The target is an excisionase from Bifidobacterium, possibly a single domain of it: MKDLPEISTPGDLARVSGISLGTLAYWRHSGTGPRYMKLGRLIRYRKNDVVVFFESSLRTSTAETA

The starting antibody Fv, numbered sequentially along each chain: VH: QVQLQQPGSELVRPGASVKLSCKASGYDLIILAVHWVKQRPGQGLEWIGNILFATGETNYNEKFKRKATLTVDTSSNTAYMELSSLTSEDSAVYFCTVGILEYWGQGTSVTVSS VL: DVVMTQTPLSLPVSLGDQASISCRSSQSLLYDDGDSWLHWYLQKPGQSPKLLIYKASSRASGVPDRFSGSGSGTDFTLKISRVEAEDLGVYFCSQGFFDQYTFGGGTKLEIK

Modelled complex:
């Protein structure tokens, strides 16, 4: 988390997380991943939106396990 | 800074299962993929699979799909790999590693003895 | 499956020599941003692998500048400009561009 830029490219997120660029692209296409901004042809992620996505997924998994 | 703690060795019998742990300290795994890598003595590295820590989503190398099961315990910041139906071919060092395989645990040496 | 082919398998050197290791991918690792998603690691005897170079040419933190990576797409090279004793071990390339990670077979850098 600390190494993720406040405004990240798909490459930045893949580099920090180890999630493949293909998976990130699929998530954007299917609407199942973090929120992103489309600035012309450029894709950008806000760090907070990435955090919110993973934190909300965690709560769902924890609730099902309990 | 980042440390991934793995037990040093496990001695197990053929046909049994073993559950290997990988505990992170000094670092939060929440956005990370946790990977597991096998290395037999004198051999190269084989990627077993990964698990997204927050979502529990897994991705397996087809070779290991029926051998390994990856899980996480988010409350203890720990990832696990269970190896089933152990044979001598499973005797190896098993590493956990995170991100783009940037930080590595010390590895667990699993010995399957008859 | 993406196959990673390293050459040579063994590279005997004298201290101070330049060393060059090749990695070839069966599929292009080039992303739209111009980066190739090929990474290099060193595993010293009895140790875990250590990241040296990521995205073909970027040195990881703390890696000396005598290590350099080059190449794009399918053909990649790791160079060590002046081999030191601490550089000895097995070098691996890897890819994680697709949803599967694969490694090259390794190159053992050793004293002749």
């Amino acid at each position: 988390m600390k190494d993720l830029p406040e405004i990240s490219t798909p490459g930045d997120l893949a580099r920090v997380s180890g999630i493949s660029l293909g998976t990130l692209a699929y998530w954007r296409h299917s609407g199942t991943g973090p929120r992103y901004m489309k600035l012309g042809r450029l894709i950008r992620y806000r760090k907070n939106d990435v955090v919110v996505f993973f934190e909300s997924s965690l709560r769902t998994s924890t609730a099902e396990t309990a | 800074q980042v440390q991934l703690q793995q037990p040093g060795s496990e001695l197990v019998r053929p046909g049994a299962s073993v559950k290997l742990s990988c505990k992170a300290s000094g670092y939060d795994l929440i956005i990370l993929a946790v990977h597991w890598v096998k290395q037999r003595p004198g051999q190269g590295l084989e990627w077993i699979g990964n698990i997204l820590f927050a979502t529990g989503e897994t991705n397996y190398n087809e070779k290991f799909k029926r051998k390994a099961t990856l899980t996480v315990d988010t409350s203890s910041n720990t990832a696990y790999m269970e190896l089933s139906s152990l044979t001598s071919e499973d005797s190896a060092v098993y590493f956990c590693t995170v991100g783009i395989l940037e930080y590595w645990g010390q590895g667990t040496s699993v010995t399957v003895s008859s | 499956d993406v196959v990673m082919t390293q050459t040579p398998l063994s590279l005997p050197v004298s201290l101070g020599d330049q060393a060059s290791i090749s990695c070839r991918s069966s599929q292009s690792l080039l992303y739209d941003d111009g980066d190739s998603w090929l990474h290099w690691y060193l595993q010293k005897p009895g140790q875990s692998p250590k990241l040296l170079i990521y995205k073909a040419s970027s040195r990881a933190s703390g890696v000396p500048d005598r290590f350099s990576g080059s190449g794009s797409g399918t053909d990649f090279t790791l160079k060590i400009s002046r081999v030191e004793a601490e550089d000895l071990g097995v070098y691996f390339c890897s890819q994680g561009f697709f949803d599967q990670y694969t490694f090259g077979g390794g190159t053992k850098l050793e004293i002749k």

All structures and binding changes described here were computed, not measured.

## Mutant 1: heavy-chain 55 and 57

Versus the starting design, heavy-chain Thr55 to Asp with Glu57 to Tyr was predicted to bind far worse. In CDR-H2, Thr55 had rested against target Ser57, and Glu57 had grazed target Trp27. The mutant could not be placed reliably on the target, leaving the cause unclear.

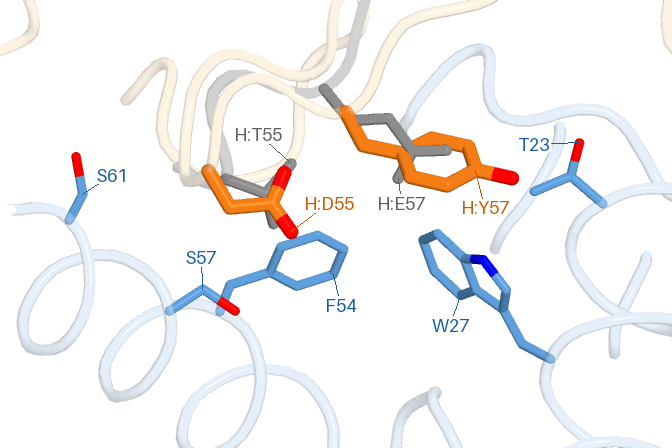
Heavy-chain Thr55 to Asp and Glu57 to Tyr near target Trp27 and Ser57, with old side chains gray, new ones orange and target residues blue. In every panel, a dashed line is a polar contact in that particular model; the text counts only contacts that most of the models share.

## Mutant 2: heavy-chain 52 and 99

Adding heavy-chain Leu52 to Ile and Gly99 to Leu was expected to weaken binding. Ile52 kept leucine's contacts with target Ile19 and Trp27. In CDR-H3, Leu99 pressed against target Val16, while heavy-chain Glu102 lost its salt bridge to target Arg15. A side chain replacing glycine may have displaced the loop.

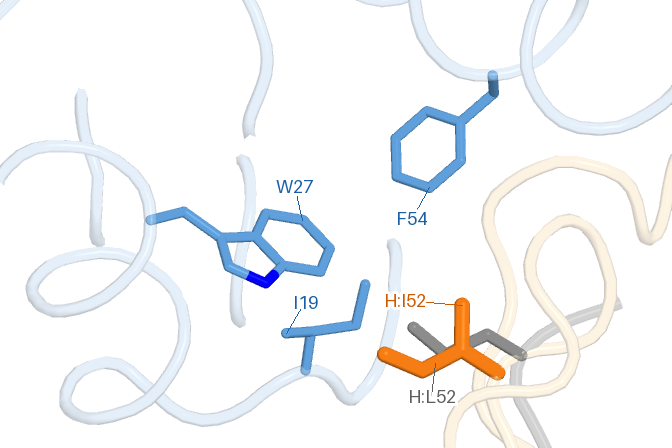
Heavy-chain Leu52 to Ile beside target Ile19 and Trp27.

## Mutant 3: heavy-chain 57, light-chain 58

With heavy-chain Glu57 to Gln and light-chain Ser58 to Asn, the predicted interaction was favoured, giving a new running best. Gln57 brushed target Thr23 as well as Trp27, and the heavy-chain Ala54 backbone gained a hydrogen bond to target Ser61. Light-chain position 58 made no lasting contact either way. A neutral amide may suit the edge of an aromatic ring better than a carboxylate, though neither substitution was tested alone.

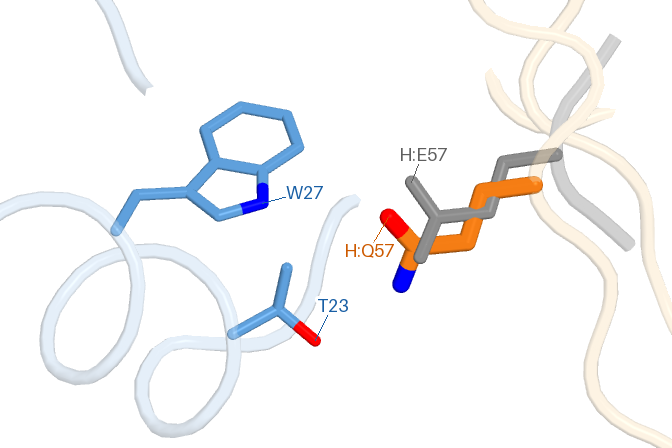
Heavy-chain Glu57 to Gln beside target Thr23 and Trp27.

## Mutant 4: heavy-chain 31 and 54

Judged against the running best, heavy-chain Ile31 to Leu with Ala54 to Ile had a far looser modelled hold. Leu31 in CDR-H1 retained target Met1 and Phe54 and also reached Val50. Ile54 kept target Leu58 but lost Phe54, suggesting that a branched side chain fitted poorly where alanine's methyl had sat.

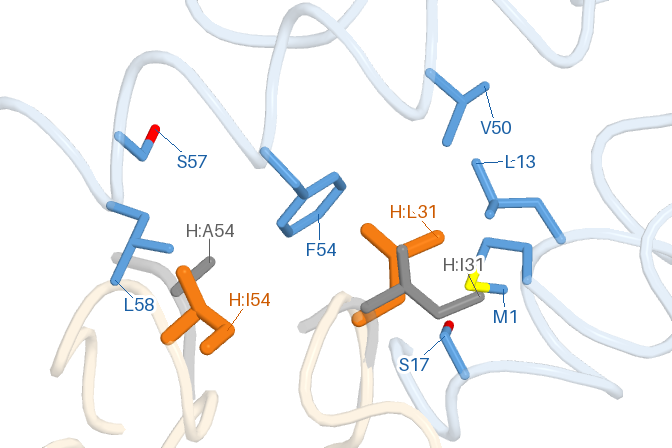
Heavy-chain Ile31 to Leu and Ala54 to Ile near target Met1, Val50, Phe54 and Leu58.

## Mutant 5: heavy-chain 33, light-chain 54

Versus the running best, heavy-chain Ala33 to Gly with light-chain Tyr54 to His was predicted to bind far worse. Gly33 preserved the backbone hydrogen bond to target Ser17 but lost the packing against Gly18. The smaller His54 ring only skimmed target Arg15, which tyrosine had lain against. Both substitutions probably left the interface less well filled.

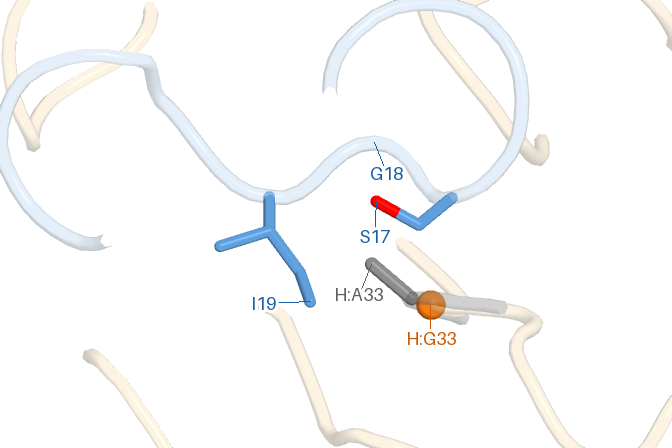
Heavy-chain Ala33 to Gly beside target Ser17 and Gly18.

## Mutant 6: heavy-chain 52, light-chain 31

Adding heavy-chain Leu52 to Ile and light-chain Tyr31 to Asp was expected to tighten binding, and both were carried forward. Ile52 still met target Ile19 and Trp27, and Asp31 still met target Leu21. Heavy-chain Gln57 gained a hydrogen bond to target Trp27, perhaps through a subtle repacking of CDR-H2. This result pointed to Leu99 as the likelier liability in mutant 2.

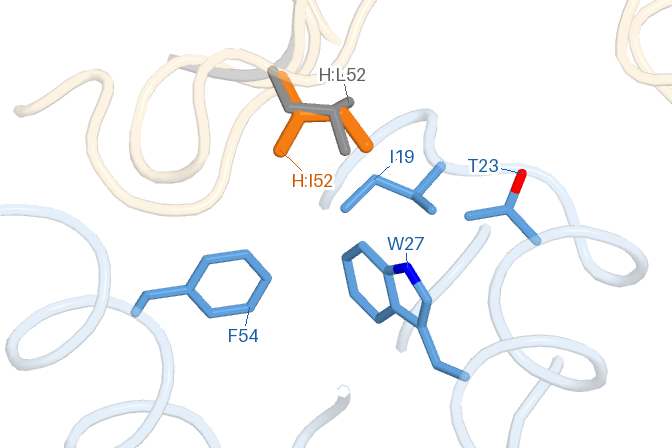
Heavy-chain Leu52 to Ile among target Ile19, Thr23 and Trp27.

## Mutant 7: heavy-chain 30, light-chain 60

With heavy-chain Ile30 to Ser and light-chain Ala60 to Glu, the predicted interaction was disfavoured. Small, polar Ser30 touched target Leu58 but gave up Phe54 and Glu55. Framework Glu60 formed a salt bridge with target Arg15, while light-chain Asp99 lost its hydrogen bonds to target Ser20 and Thr23. The new charge pair apparently could not offset these losses.

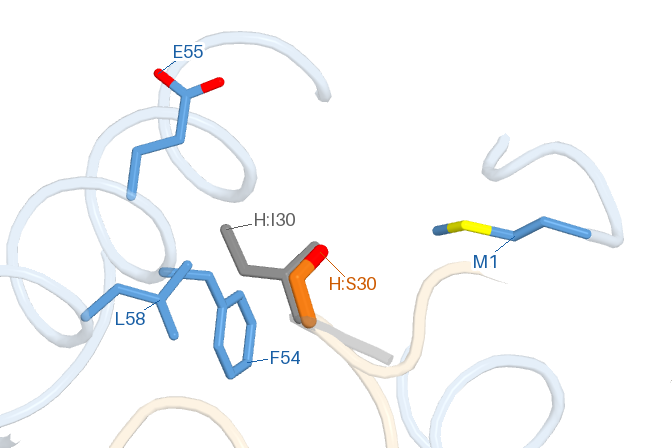
Heavy-chain Ile30 to Ser near target Phe54, Glu55 and Leu58.

## Mutant 8: heavy-chain 56, light-chain 99

Against the running best, heavy-chain Gly56 to Asn with light-chain Asp99 to Gly had a looser modelled hold. Position 56 stayed at the fringe of target Ser61. In CDR-L3, Asp99 had hydrogen-bonded to target Ser20 and Thr23, whereas glycine offered only a backbone bond to Ser20. Losing the carboxylate plausibly outweighed a new salt bridge from light-chain Asp33 to target Arg44.

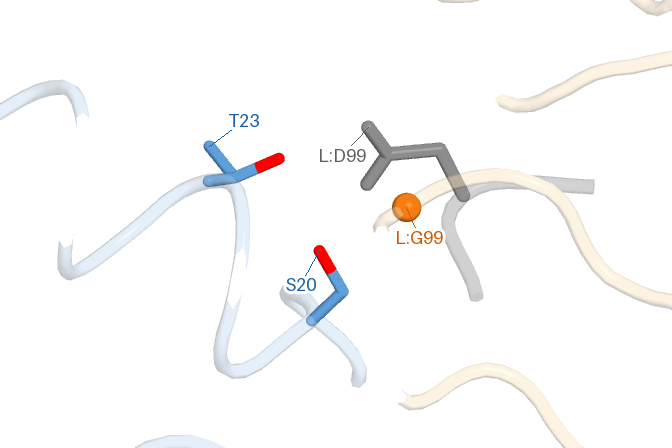
Light-chain Asp99 to Gly beside target Ser20 and Thr23.

## Mutant 9: light-chain 60 and 96

Versus the running best, light-chain Ala60 to Glu with Gly96 to Asn was predicted to bind about equally well, and neither was kept. Glu60 again paired with target Arg15, while position 96 stayed out of steady contact. An extra salt bridge may barely repay the cost of stripping water from its charges. The result also made Ser30 the stronger suspect in mutant 7.

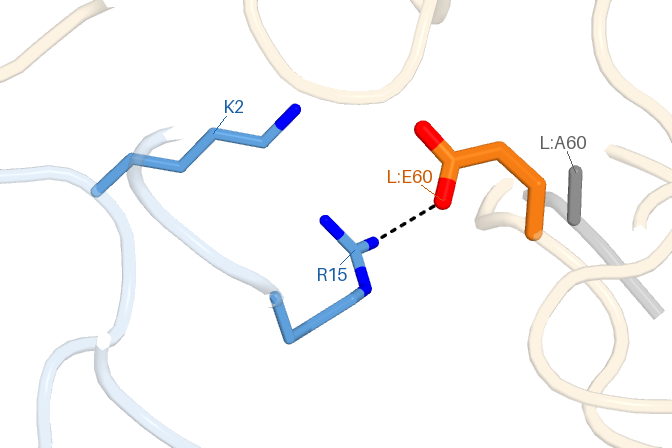
Light-chain Ala60 to Glu near target Lys2 and Arg15.

## Mutant 10: heavy-chain 31, light-chain 37

Adding heavy-chain Ile31 to Leu and light-chain Trp37 to Ser was expected to weaken binding. Leu31 maintained contact with target Met1 and Phe54. The broad Trp37 ring had covered target Gly11, Ala14, Arg15 and Leu21, but serine scarcely reached Leu21. That lost surface was the likeliest cause, and light-chain Asp99 also shed its hydrogen bonds.

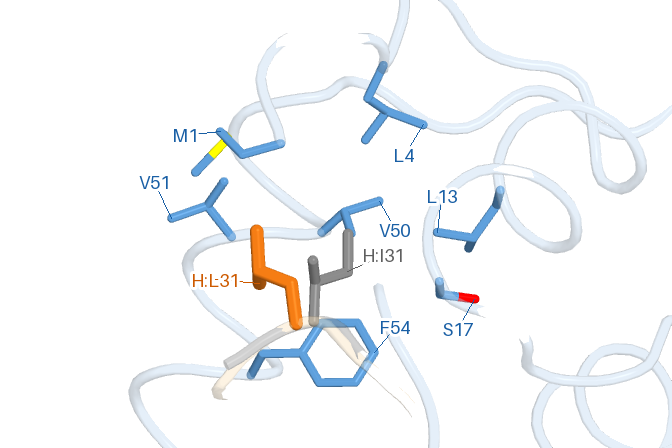
Heavy-chain Ile31 to Leu near target Met1 and Phe54.

## Mutant 11: heavy-chain 31, light-chain 101

With heavy-chain Ile31 to Val and light-chain Tyr101 to Asn, the predicted interaction was disfavoured. Val31 kept target Met1 and Phe54, though with a smaller side chain. Tyr101 had hydrogen-bonded to the backbone of target Gly18, which the shorter asparagine apparently could not reach. Heavy-chain His35 bonded to that backbone instead, without rescuing the mutant.

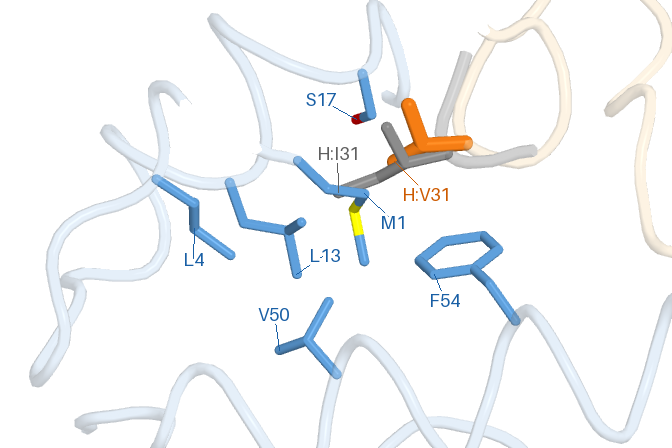
Heavy-chain Ile31 to Val near target Met1 and Phe54.

## Mutant 12: heavy-chain 30 and 52

Judged against the running best, heavy-chain Ile30 to Ala with Ile52 back to Leu had a far looser modelled hold. Leu52 retained target Ile19 and Trp27, but Ala30 lost target Glu55 and only grazed Phe54. As with serine, shortening position 30 probably sacrificed useful packing, although the reversion may have contributed.

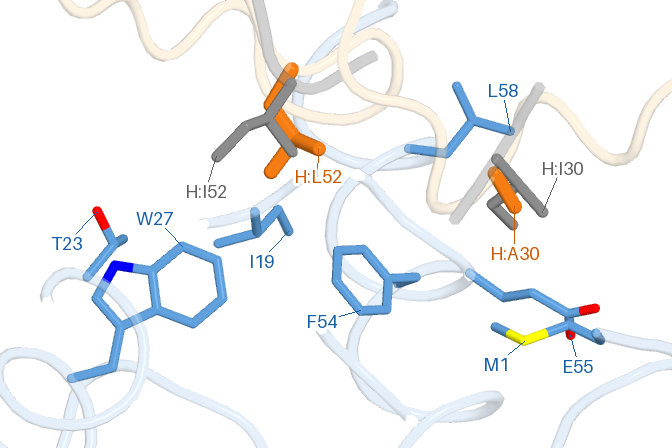
Heavy-chain Ile52 to Leu and Ile30 to Ala near target Ile19, Trp27, Phe54 and Glu55.

## Mutant 13: heavy-chain 27, light-chain 99

Versus the running best, heavy-chain Tyr27 to Ile with light-chain Asp99 to Glu was predicted to bind better, and both were retained. Ile27 gave up tyrosine's hydrogen bond to the backbone of target Met1, while Glu99 kept the bonds to target Ser20 and Thr23. The longer acid may have reached those hydroxyls more comfortably, but the contacts alone did not explain the gain.

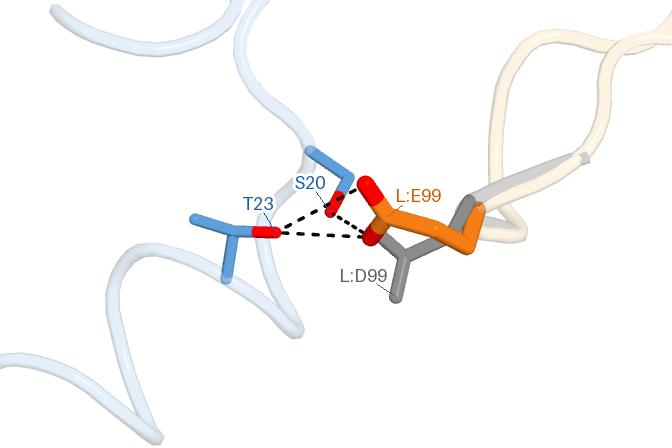
Light-chain Asp99 to Glu beside target Ser20 and Thr23.

## Mutant 14: heavy-chain 30, light-chain 99

Adding heavy-chain Ile30 to Tyr and light-chain Glu99 to Ala was expected to weaken binding. Tyr30 met target Phe54 and Leu58 but not Glu55, and heavy-chain Ala54 lost target Phe54, hinting at crowding. Ala99, lacking a polar side chain, kept only a backbone bond to target Ser20.

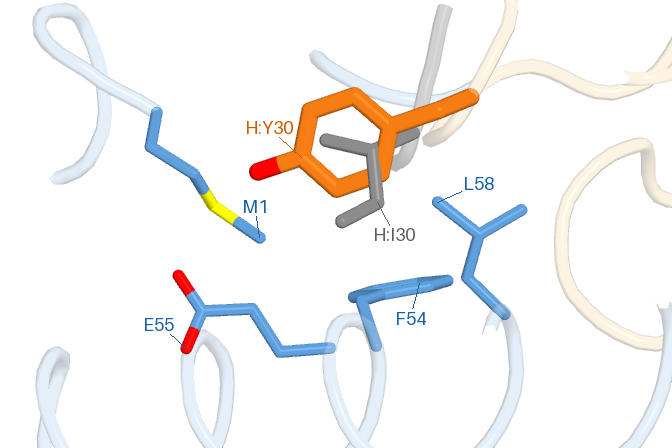
Heavy-chain Ile30 to Tyr near target Phe54, Glu55 and Leu58.

## Mutant 15: heavy-chain 99 and 100

With heavy-chain Gly99 to Gln and Ile100 to Phe, the predicted interaction was strongly disfavoured. Gln99 pressed against target Val16, as leucine had, and Phe100 stayed against target Arg15. Light-chain contacts with target Ser20 and Leu21 were lost, suggesting that a bulkier CDR-H3 shifted the target.

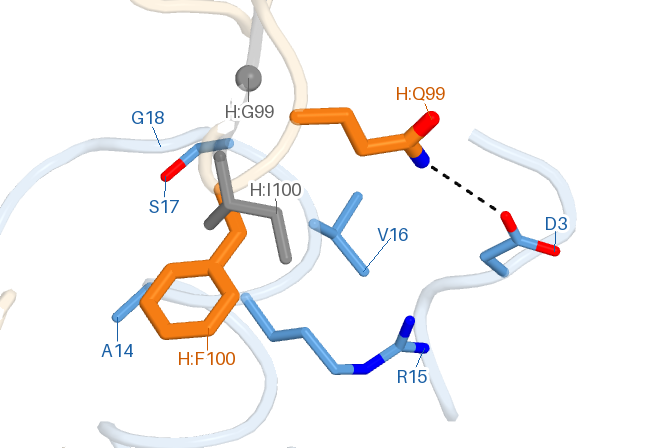
Heavy-chain Gly99 to Gln and Ile100 to Phe near target Arg15 and Val16.

## Mutant 16: heavy-chain 54, light-chain 99

Against the running best, heavy-chain Ala54 to Gly with light-chain Glu99 to Ser had a looser modelled hold. Without its methyl, position 54 only skimmed target Phe54 and Leu58. Ser99, though polar, seemed too short to hydrogen-bond with target Ser20 and Thr23. Either loss could have mattered.

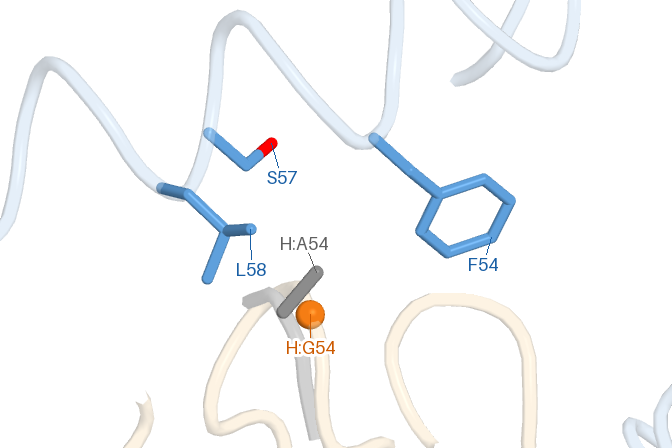
Heavy-chain Ala54 to Gly near target Phe54, Ser57 and Leu58.

## Mutant 17: heavy-chain 52, light-chain 54

Versus the running best, heavy-chain Ile52 to Arg with light-chain Tyr54 to Phe was predicted to bind far worse. No dependable model of the complex emerged. A long, charged side chain against target Ile19 and Trp27 seemed more disruptive than removing a hydroxyl near target Arg15, but the effects were not separated.

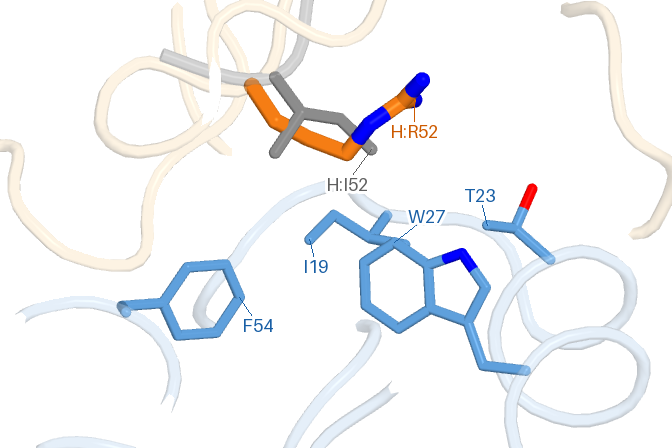
Heavy-chain Ile52 to Arg near target Ile19 and Trp27.

## What the predictions favoured

The best design overall was mutant 13: VH: QVQLQQPGSELVRPGASVKLSCKASGIDLIILAVHWVKQRPGQGLEWIGNIIFATGQTNYNEKFKRKATLTVDTSSNTAYMELSSLTSEDSAVYFCTVGILEYWGQGTSVTVSS VL: DVVMTQTPLSLPVSLGDQASISCRSSQSLLDDDGDSWLHWYLQKPGQSPKLLIYKASNRASGVPDRFSGSGSGTDFTLKISRVEAEDLGVYFCSQGFFEQYTFGGGTKLEIK

It combined heavy-chain Tyr27 to Ile, Leu52 to Ile and Glu57 to Gln with light-chain Tyr31 to Asp, Ser58 to Asn and Asp99 to Glu. Its interface was confidently modelled, and it was predicted to bind far better than the starting design.

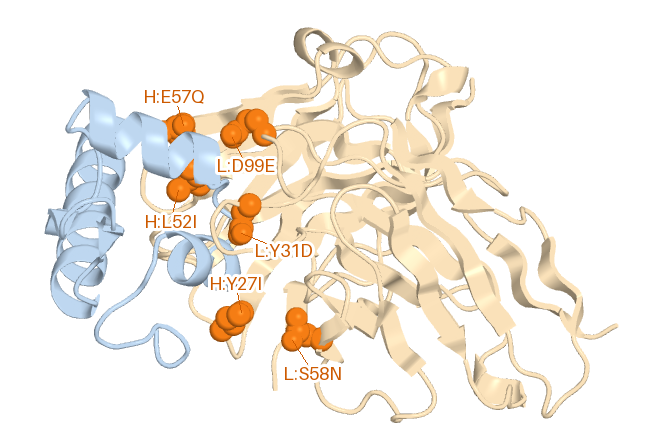
The final complex, with the target pale blue, the binder pale orange and side chains differing from the start as orange spheres.

Since substitutions came in pairs, individual preferences remain inferences. On the heavy chain, the predictions favoured closely fitted hydrophobic side chains: Ile30, Ile31 and Ala54 around target Phe54, and Ile52 against target Ile19 and Trp27, with neutral Gln57 bonding to that tryptophan. Ala33 held the backbone of target Ser17, and Gly99 seemed to leave needed room.

Target Arg15 was best served by heavy-chain Ile100 and Glu102 together with the aromatic light-chain Trp37 and Tyr54. The predictions also favoured keeping light-chain Tyr101 and an acid at light-chain 99 to engage target Ser20 and Thr23.

They argued against enlarging heavy-chain 54 or 99, shrinking heavy-chain 30 or the light-chain aromatics, and placing a charge at heavy-chain 52 or 55. Additional salt bridges brought no evident predicted benefit in place of that close fit.